Student: The target is 6-carboxy-5,6,7,8-tetrahydropterin synthase from Armatimonadota, possibly just one domain: MFEIRVEKTIACAHRLFDYNGPCEELHGHNYRIEVAYAGTELDRFGMLIDFTDVKRVFNGVLETLDHKYLNDLPAFKDLSPSAENIAKHVYDELKRETFERGTLVSVSVWETPTQVAVYRE

The starting binder is an antibody Fv: VH: EVQLVESGGGLVRPGRSLRLSCTVSGFTVSKYLISWVRQAPGKGLEWISFINDKRDGSTKEYAASVKGRFTISRDDSKNIAYLQMNSLKTEDTAVYYCTRYGWELDPKKIVYLKVVWGQGTTVTVSS VL: DIQMTQSPSSLSASVGDRVTITCRTSQDIDGSLAWYQQKPGKAPKLLIFDASYLQTGVPSRFSGSGSGTVFTLTISSLQPEDFAAYYCQQEYNGPWTFGQGTRLEIK

Here is the predicted structure of the unmutated complex.
Amino acid sequence: MFEIRVEKTIACAHRLFDYNGPCEELHGHNYRIEVAYAGTELDRFGMLIDFTDVKRVFNGVLETLDHKYLNDLPAFKDLSPSAENIAKHVYDELKRETFERGTLVSVSVWETPTQVAVYRE
Amino acid sequence: EVQLVESGGGLVRPGRSLRLSCTVSGFTVSKYLISWVRQAPGKGLEWISFINDKRDGSTKEYAASVKGRFTISRDDSKNIAYLQMNSLKTEDTAVYYCTRYGWELDPKKIVYLKVVWGQGTTVTVSS
Amino acid sequence: DIQMTQSPSSLSASVGDRVTITCRTSQDIDGSLAWYQQKPGKAPKLLIFDASYLQTGVPSRFSGSGSGTVFTLTISSLQPEDFAAYYCQQEYNGPWTFGQGTRLEIK
Repeated sequence: MFEIRVEKTIACAHRLFDYNGPCEELHGHNYRIEVAYAGTELDRFGMLIDFTDVKRVFNGVLETLDHKYLNDLPAFKDLSPSAENIAKHVYDELKRETFERGTLVSVSVWETPTQVAVYRE
Repeated sequence: EVQLVESGGGLVRPGRSLRLSCTVSGFTVSKYLISWVRQAPGKGLEWISFINDKRDGSTKEYAASVKGRFTISRDDSKNIAYLQMNSLKTEDTAVYYCTRYGWELDPKKIVYLKVVWGQGTTVTVSS
Repeated sequence: DIQMTQSPSSLSASVGDRVTITCRTSQDIDGSLAWYQQKPGKAPKLLIFDASYLQTGVPSRFSGSGSGTVFTLTISSLQPEDFAAYYCQQEYNGPWTFGQGTRLEIK
């Protein structure tokens, strides 16, 4: 079984309410996001999927989130834009694309450098 | 309203130490990435170090030219960031700027990068 | 470390000219590139972030493009205040790095 992973960091904003008072400024945070594909068969060049193709599909989904206020997006109208819900959203969007070799395994979203939410079916 | 003011520069002999301070106002120092950038006389910009915001674990990075000699830190109670510069060399002579990096939301709900610079403080390392 | 090479290193142009400055990177930085303007004796000013996003308050005559390893800054019609030094910076991986700079002078 082979697994490949591609990652990208995007900047997103969401509304934070602080107990110390009103939210003084609405600001964005970096989110590191990783997708994984797995499979058993390689092409004649020894690749499961060309990374360029994975990046194209992954970046296409991430463009809908990057530099956005997530709370205003349809996907987060009724759902908090938590790392878990972001991971599931990206997974569901990526699932619409298929590759000849390799199957979507997971999407990971780092809340912090040491805390990750992973969505898989 | 957001300001960063560097201090602690001066003339120092090679091998000695200096500590630069970046006093901030208009924001909480632990909520933003703080970076140091230097510029030697007549030369281009050189990134030196950053300390990430507290949410991102206050992780630190250093340029190869200073790694092992310089240490970035912050004191949250005083709202100050520091650059401790040890084993100074003549090639460390420069104006040192502190900067704040942050993602902000404009009125149209577009997330944009805002980088705020201090005025700089001069460090001269010579025999 | 990711090396950043700007071209040209200096350039002379007239008010009204279209100017392009190129930044080449030693590895793919996935669009994590900023452009700065610096006038003598002043701190740098951010113009463009993430390769193509115009900073708030920067005139629309400035634009950025590129991805991967080749990036450009374009000024569509030079104004007198645009004569300055220009730097690219990658923010893809620490250590961050600047290009060596491009000096834009009045002809």

Where do they meet?

Tutor: HC and LC mark the antibody's heavy and light chains, each numbered sequentially; unprefixed residues are the target's. HC W103 and HC V111, in CDR-H3, cover a patch around A11, G28 and H67. CDR-H2 reaches H29, E111 and P113, while the light chain flanks H67 and pairs aspartates with K8 and K55. All structures and binding effects here are computed and would need testing by experiment.

Student: What does HC W103T do?

Tutor: It is predicted to weaken binding greatly. The tryptophan lies against A11, G28, H29, N30 and H67, hydrogen-bonding to N30 and the G28 backbone. The variant cannot be placed reliably, but threonine is probably too small for that space.

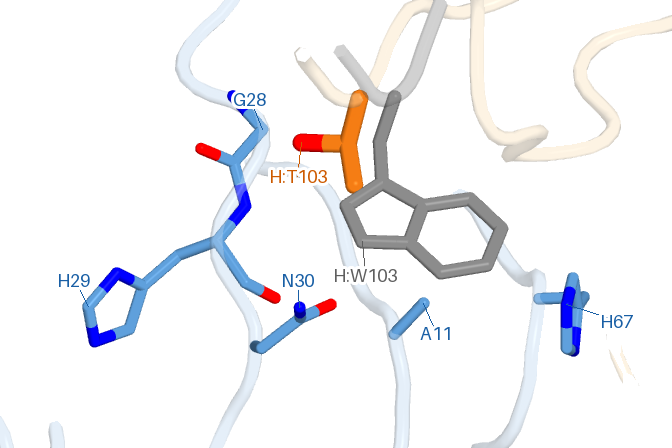
HC W103T near target G28, N30 and H67, with the old side chain gray, the new one orange and target residues blue. These views use one predicted model apiece and draw its polar contacts as dashes; only those that persist from model to model count as bonds in the text.

Student: And HC R55L with LC D50E?

Tutor: Predicted binding is reduced. In the parent, HC R55 hydrogen-bonds to H29 and forms a salt bridge with E111, while LC D50 hydrogen-bonds to H67. Leucine lacks arginine's polar chemistry, but with paired swaps and no trustworthy structure, the cause stays open.

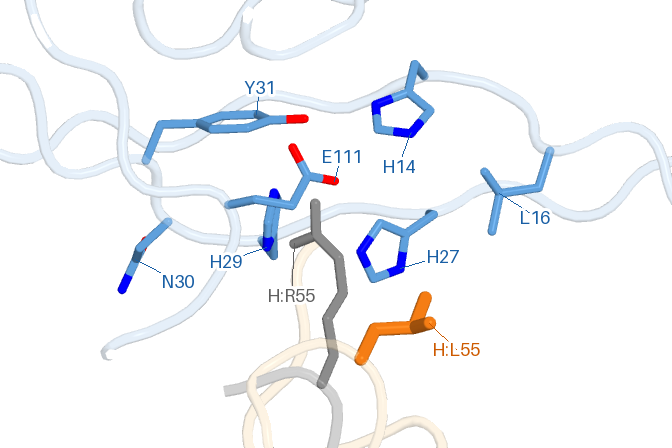
HC R55L beside target H29, Y31 and E111.

Student: What about LC G31E?

Tutor: This swap is predicted to strengthen binding, and the variant becomes the parent. The CDR-L1 glycine has no consistent contact, whereas glutamate forms a salt bridge with K8. That lysine already pairs with LC D30 and seems to welcome more negative charge.

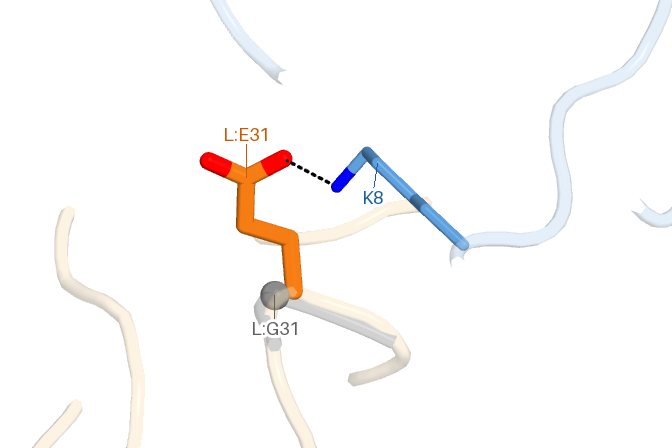
LC G31E beside target K8.

Student: How does HC V111I with LC Y53A fare?

Tutor: It is far inferior by the score. HC V111 nestles among A11, C12, A13, H67 and K68, its backbone bonded to H67, and LC Y53 also leans on H67. The new arrangement is too uncertain to read. Losing the ring may hurt, or isoleucine may fit poorly.

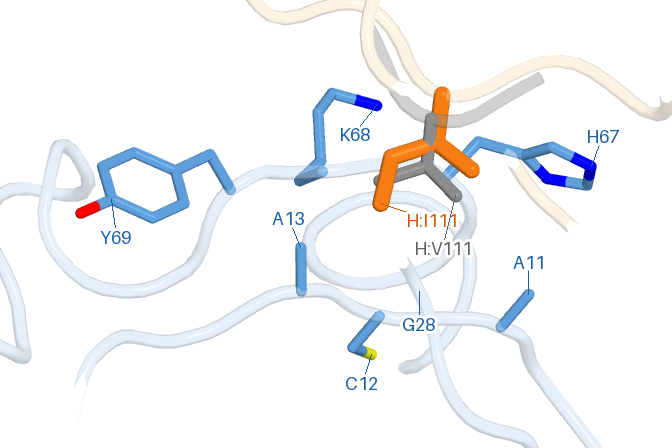
HC V111I among target A11, C12, A13 and H67.

Student: Suppose HC G57E comes with HC V111L?

Tutor: Predicted binding is improved, and both swaps enter the parent. Where glycine has no lasting contact, HC E57 lies along T112, P113 and T114 and hydrogen-bonds to both threonines. HC L111 keeps a backbone bond to H67 and touches G28 instead of K68. HC R55 also gains a hydrogen bond to Y31, and HC L105 reaches A13. A carboxylate plausibly suits the threonines, but neither swap can take sole credit.

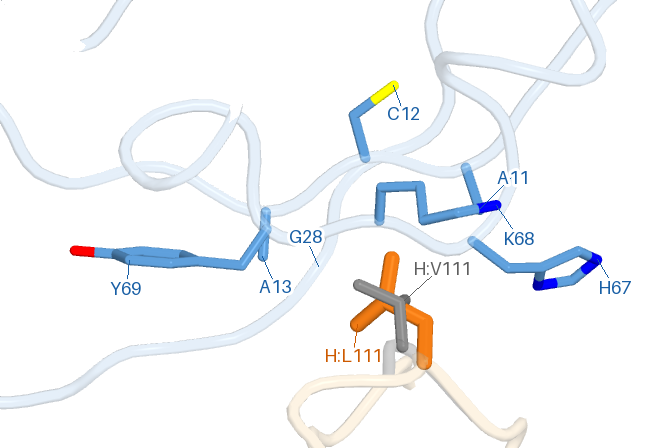
HC V111L among target A11, A13, G28 and H67.

Student: What happens with HC R55F and LC D30E?

Tutor: Together they are predicted to destabilize the complex. Phenylalanine rests on L16 and H27, giving up arginine's polar links to H29, Y31 and E111, and its loop loses contact around P113. LC E30 keeps the K8 salt bridge and adds hydrogen bonding to T9, so suspicion falls on the heavy-chain swap.

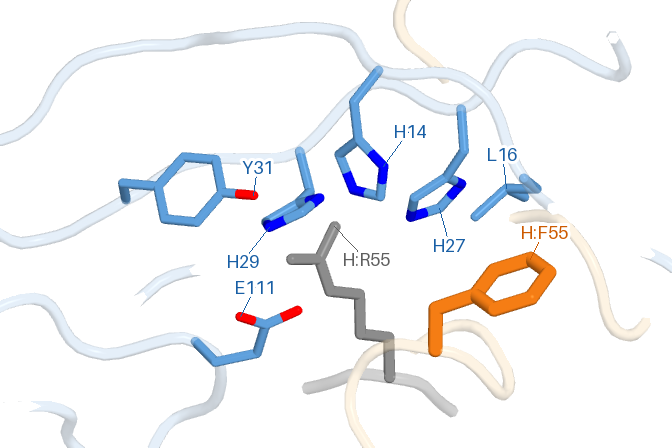
HC R55F near target L16, H27, H29 and E111.

Student: And HC R55F alone?

Tutor: That too is predicted to be harmful. The ring again moves to L16 and H27. HC W103 loses its G28 backbone bond and its H29 contact, and HC L111 parts from G28. Nonpolar contact seems a poor trade for arginine's interactions, though the separate effect of LC D30E remains unknown.

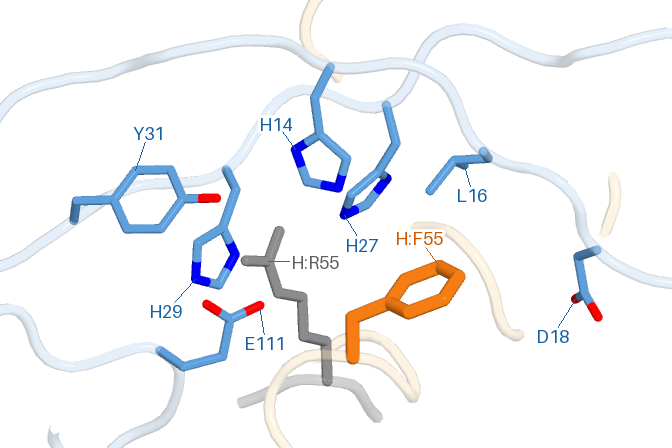
HC R55F with target L16, H27, Y31 and E111.

Student: What does HC W103Y give?

Tutor: It is predicted to weaken binding. Tyrosine retains A11 and G28, including the backbone bond, but loses H29, N30 and H67. Being aromatic is apparently insufficient; tryptophan's broader ring system probably spans the patch better.

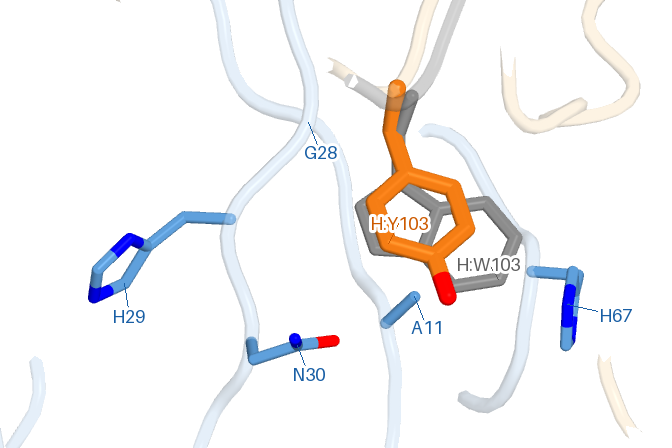
HC W103Y near target A11, G28, N30 and H67.

Student: How about HC D53E with HC R55K?

Tutor: Predicted binding is sharply reduced, although both charges are conserved. HC D53 only grazes H29, and glutamate finds no steady partner. Lysine bonds to H27 instead of H29, Y31 and E111, while HC E57 loses T112 and P113. Arginine's flat, branched tip may help position this loop, though either swap could contribute.

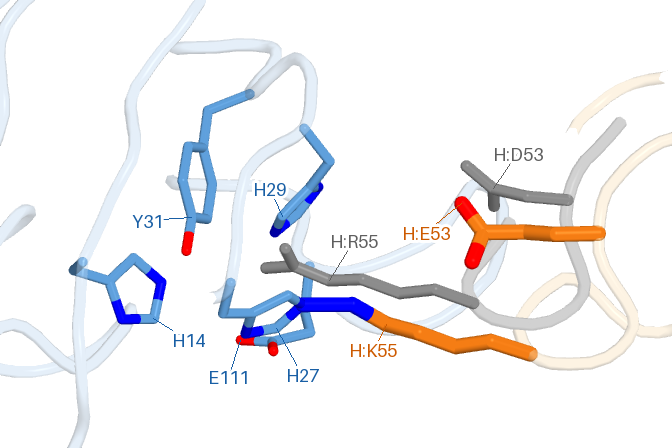
HC R55K and HC D53E near target H27, H29 and E111.

Student: And HC K31Q with HC I110F?

Tutor: This pair is predicted to stabilize the complex and joins the parent. HC Q31 stays peripheral, brushing E25 and H27 where lysine brushes H27. HC F110 settles against H67, whereas isoleucine only skims H67 and K68. An aromatic ring against histidine is a plausible gain, but removing the lysine's charge could also matter.

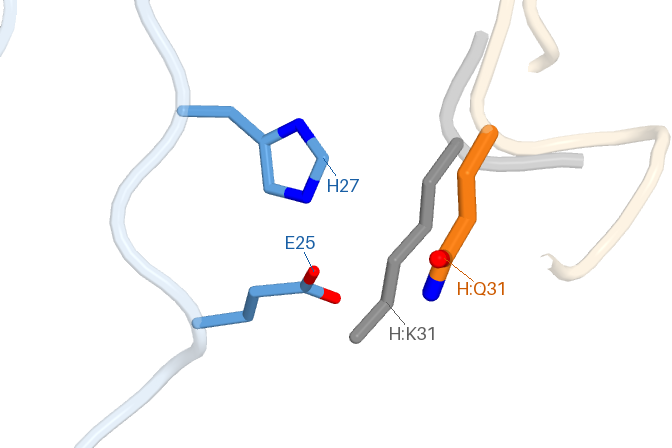
HC K31Q beside target E25 and H27.

Student: What comes of HC R55H with LC Y53I?

Tutor: The variant is inferior by the score. In the current parent, HC R55 merely rests against H29; histidine hydrogen-bonds to H29 and E111. LC I53 still touches H67, as tyrosine does. The contacts look richer, so they do not explain this result.

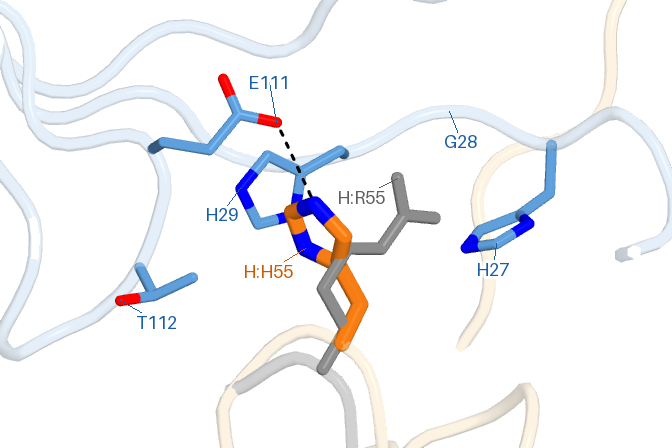
HC R55H near target H29 and E111.

Student: What about LC D50E with LC Y53S?

Tutor: They are predicted to be harmful. Glutamate keeps the hydrogen bond to H67 but sits near the likewise negative D66, and serine loses tyrosine's hold on H67. LC F49 also leaves H67, and LC E31 loses its K8 salt bridge. Repulsion and thinner aromatic cover may both contribute.

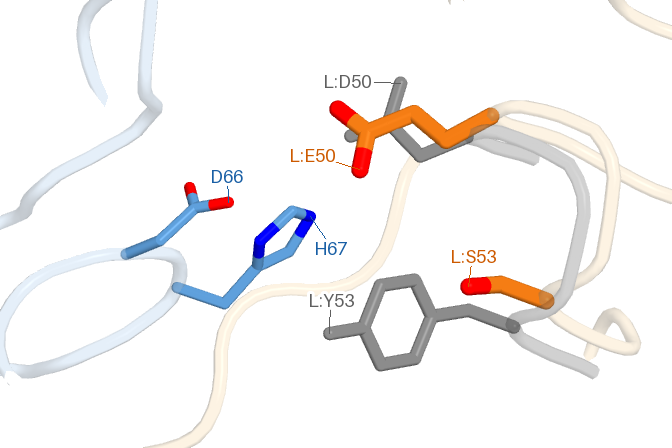
LC D50E and LC Y53S beside target D66 and H67.

Student: And HC W103Q with LC F49G?

Tutor: These are predicted to destabilize the complex severely. Glutamine preserves the bonds to G28 and N30, but its close packing is limited to A11. Glycine removes a framework ring from H67, and HC L111 loses a backbone hydrogen bond there. The surviving bonds apparently cannot make up for the missing rings.

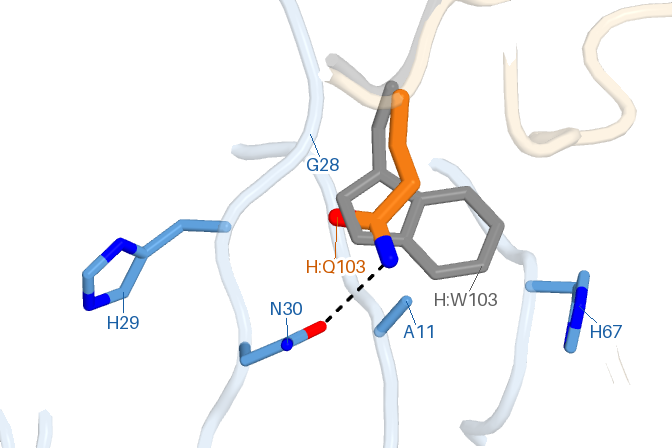
HC W103Q near target A11, G28, N30 and H67.

Student: What does HC E57K do?

Tutor: Predicted binding is reduced. Lysine still touches T112 but loses the threonine hydrogen bonds and the contact with P113 and T114. This suggests the site prefers an acceptor such as glutamate's carboxylate to lysine's positively charged donor.

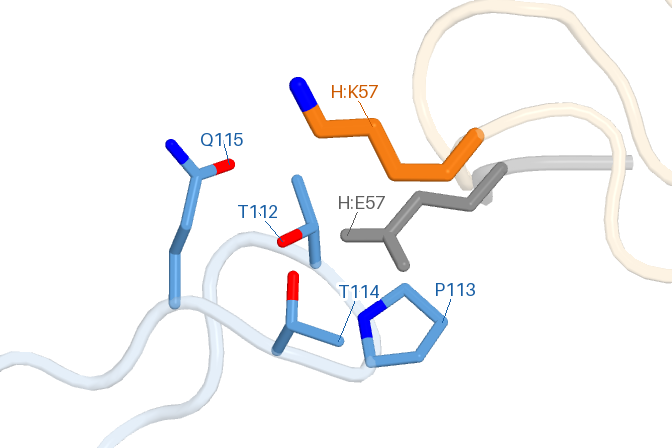
HC E57K beside target T112, P113 and T114.

Student: Which design is best overall?

Tutor: The parent carrying LC G31E, HC G57E, HC V111L, HC K31Q and HC I110F. It is far superior to the start by the score, although its predicted interface is only moderately certain.

Its sequence is: VH: EVQLVESGGGLVRPGRSLRLSCTVSGFTVSQYLISWVRQAPGKGLEWISFINDKRDESTKEYAASVKGRFTISRDDSKNIAYLQMNSLKTEDTAVYYCTRYGWELDPKKFLYLKVVWGQGTTVTVSS VL: DIQMTQSPSSLSASVGDRVTITCRTSQDIDESLAWYQQKPGKAPKLLIFDASYLQTGVPSRFSGSGSGTVFTLTISSLQPEDFAAYYCQQEYNGPWTFGQGTRLEIK

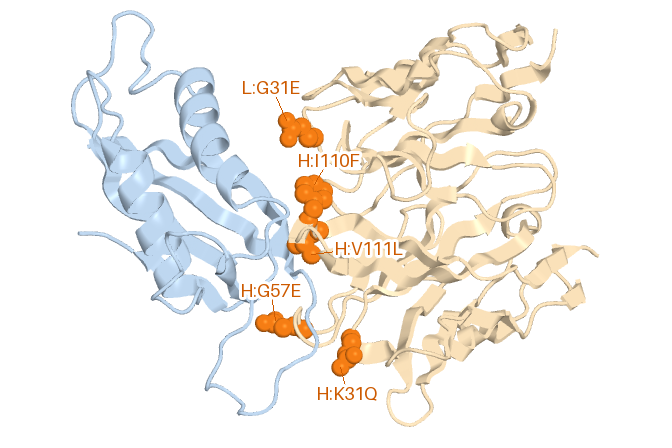
The whole final complex, with the target pale blue, the binder pale orange and side chains that differ from the start as orange spheres.

Student: So what does this target want from a binder?

Tutor: The predictions favor a bulky hydrophobic center, with tryptophan at HC 103 and leucine at HC 111 covering the A11 patch and bonding through their backbones to G28 and H67. Aromatic rings at HC 110, LC 49 and LC 53 surround H67, though the evidence for these and for the leucine comes from paired swaps.

Around that center, they favor arginine at HC 55 beside H29, glutamate at HC 57 for T112 and T114, and acidic residues at LC 30 and LC 31 facing K8. They argue against shrinking the aromatics, replacing the arginine even with a similar charge, reversing the charge at HC 57 and, less certainly, lengthening LC D50 near D66.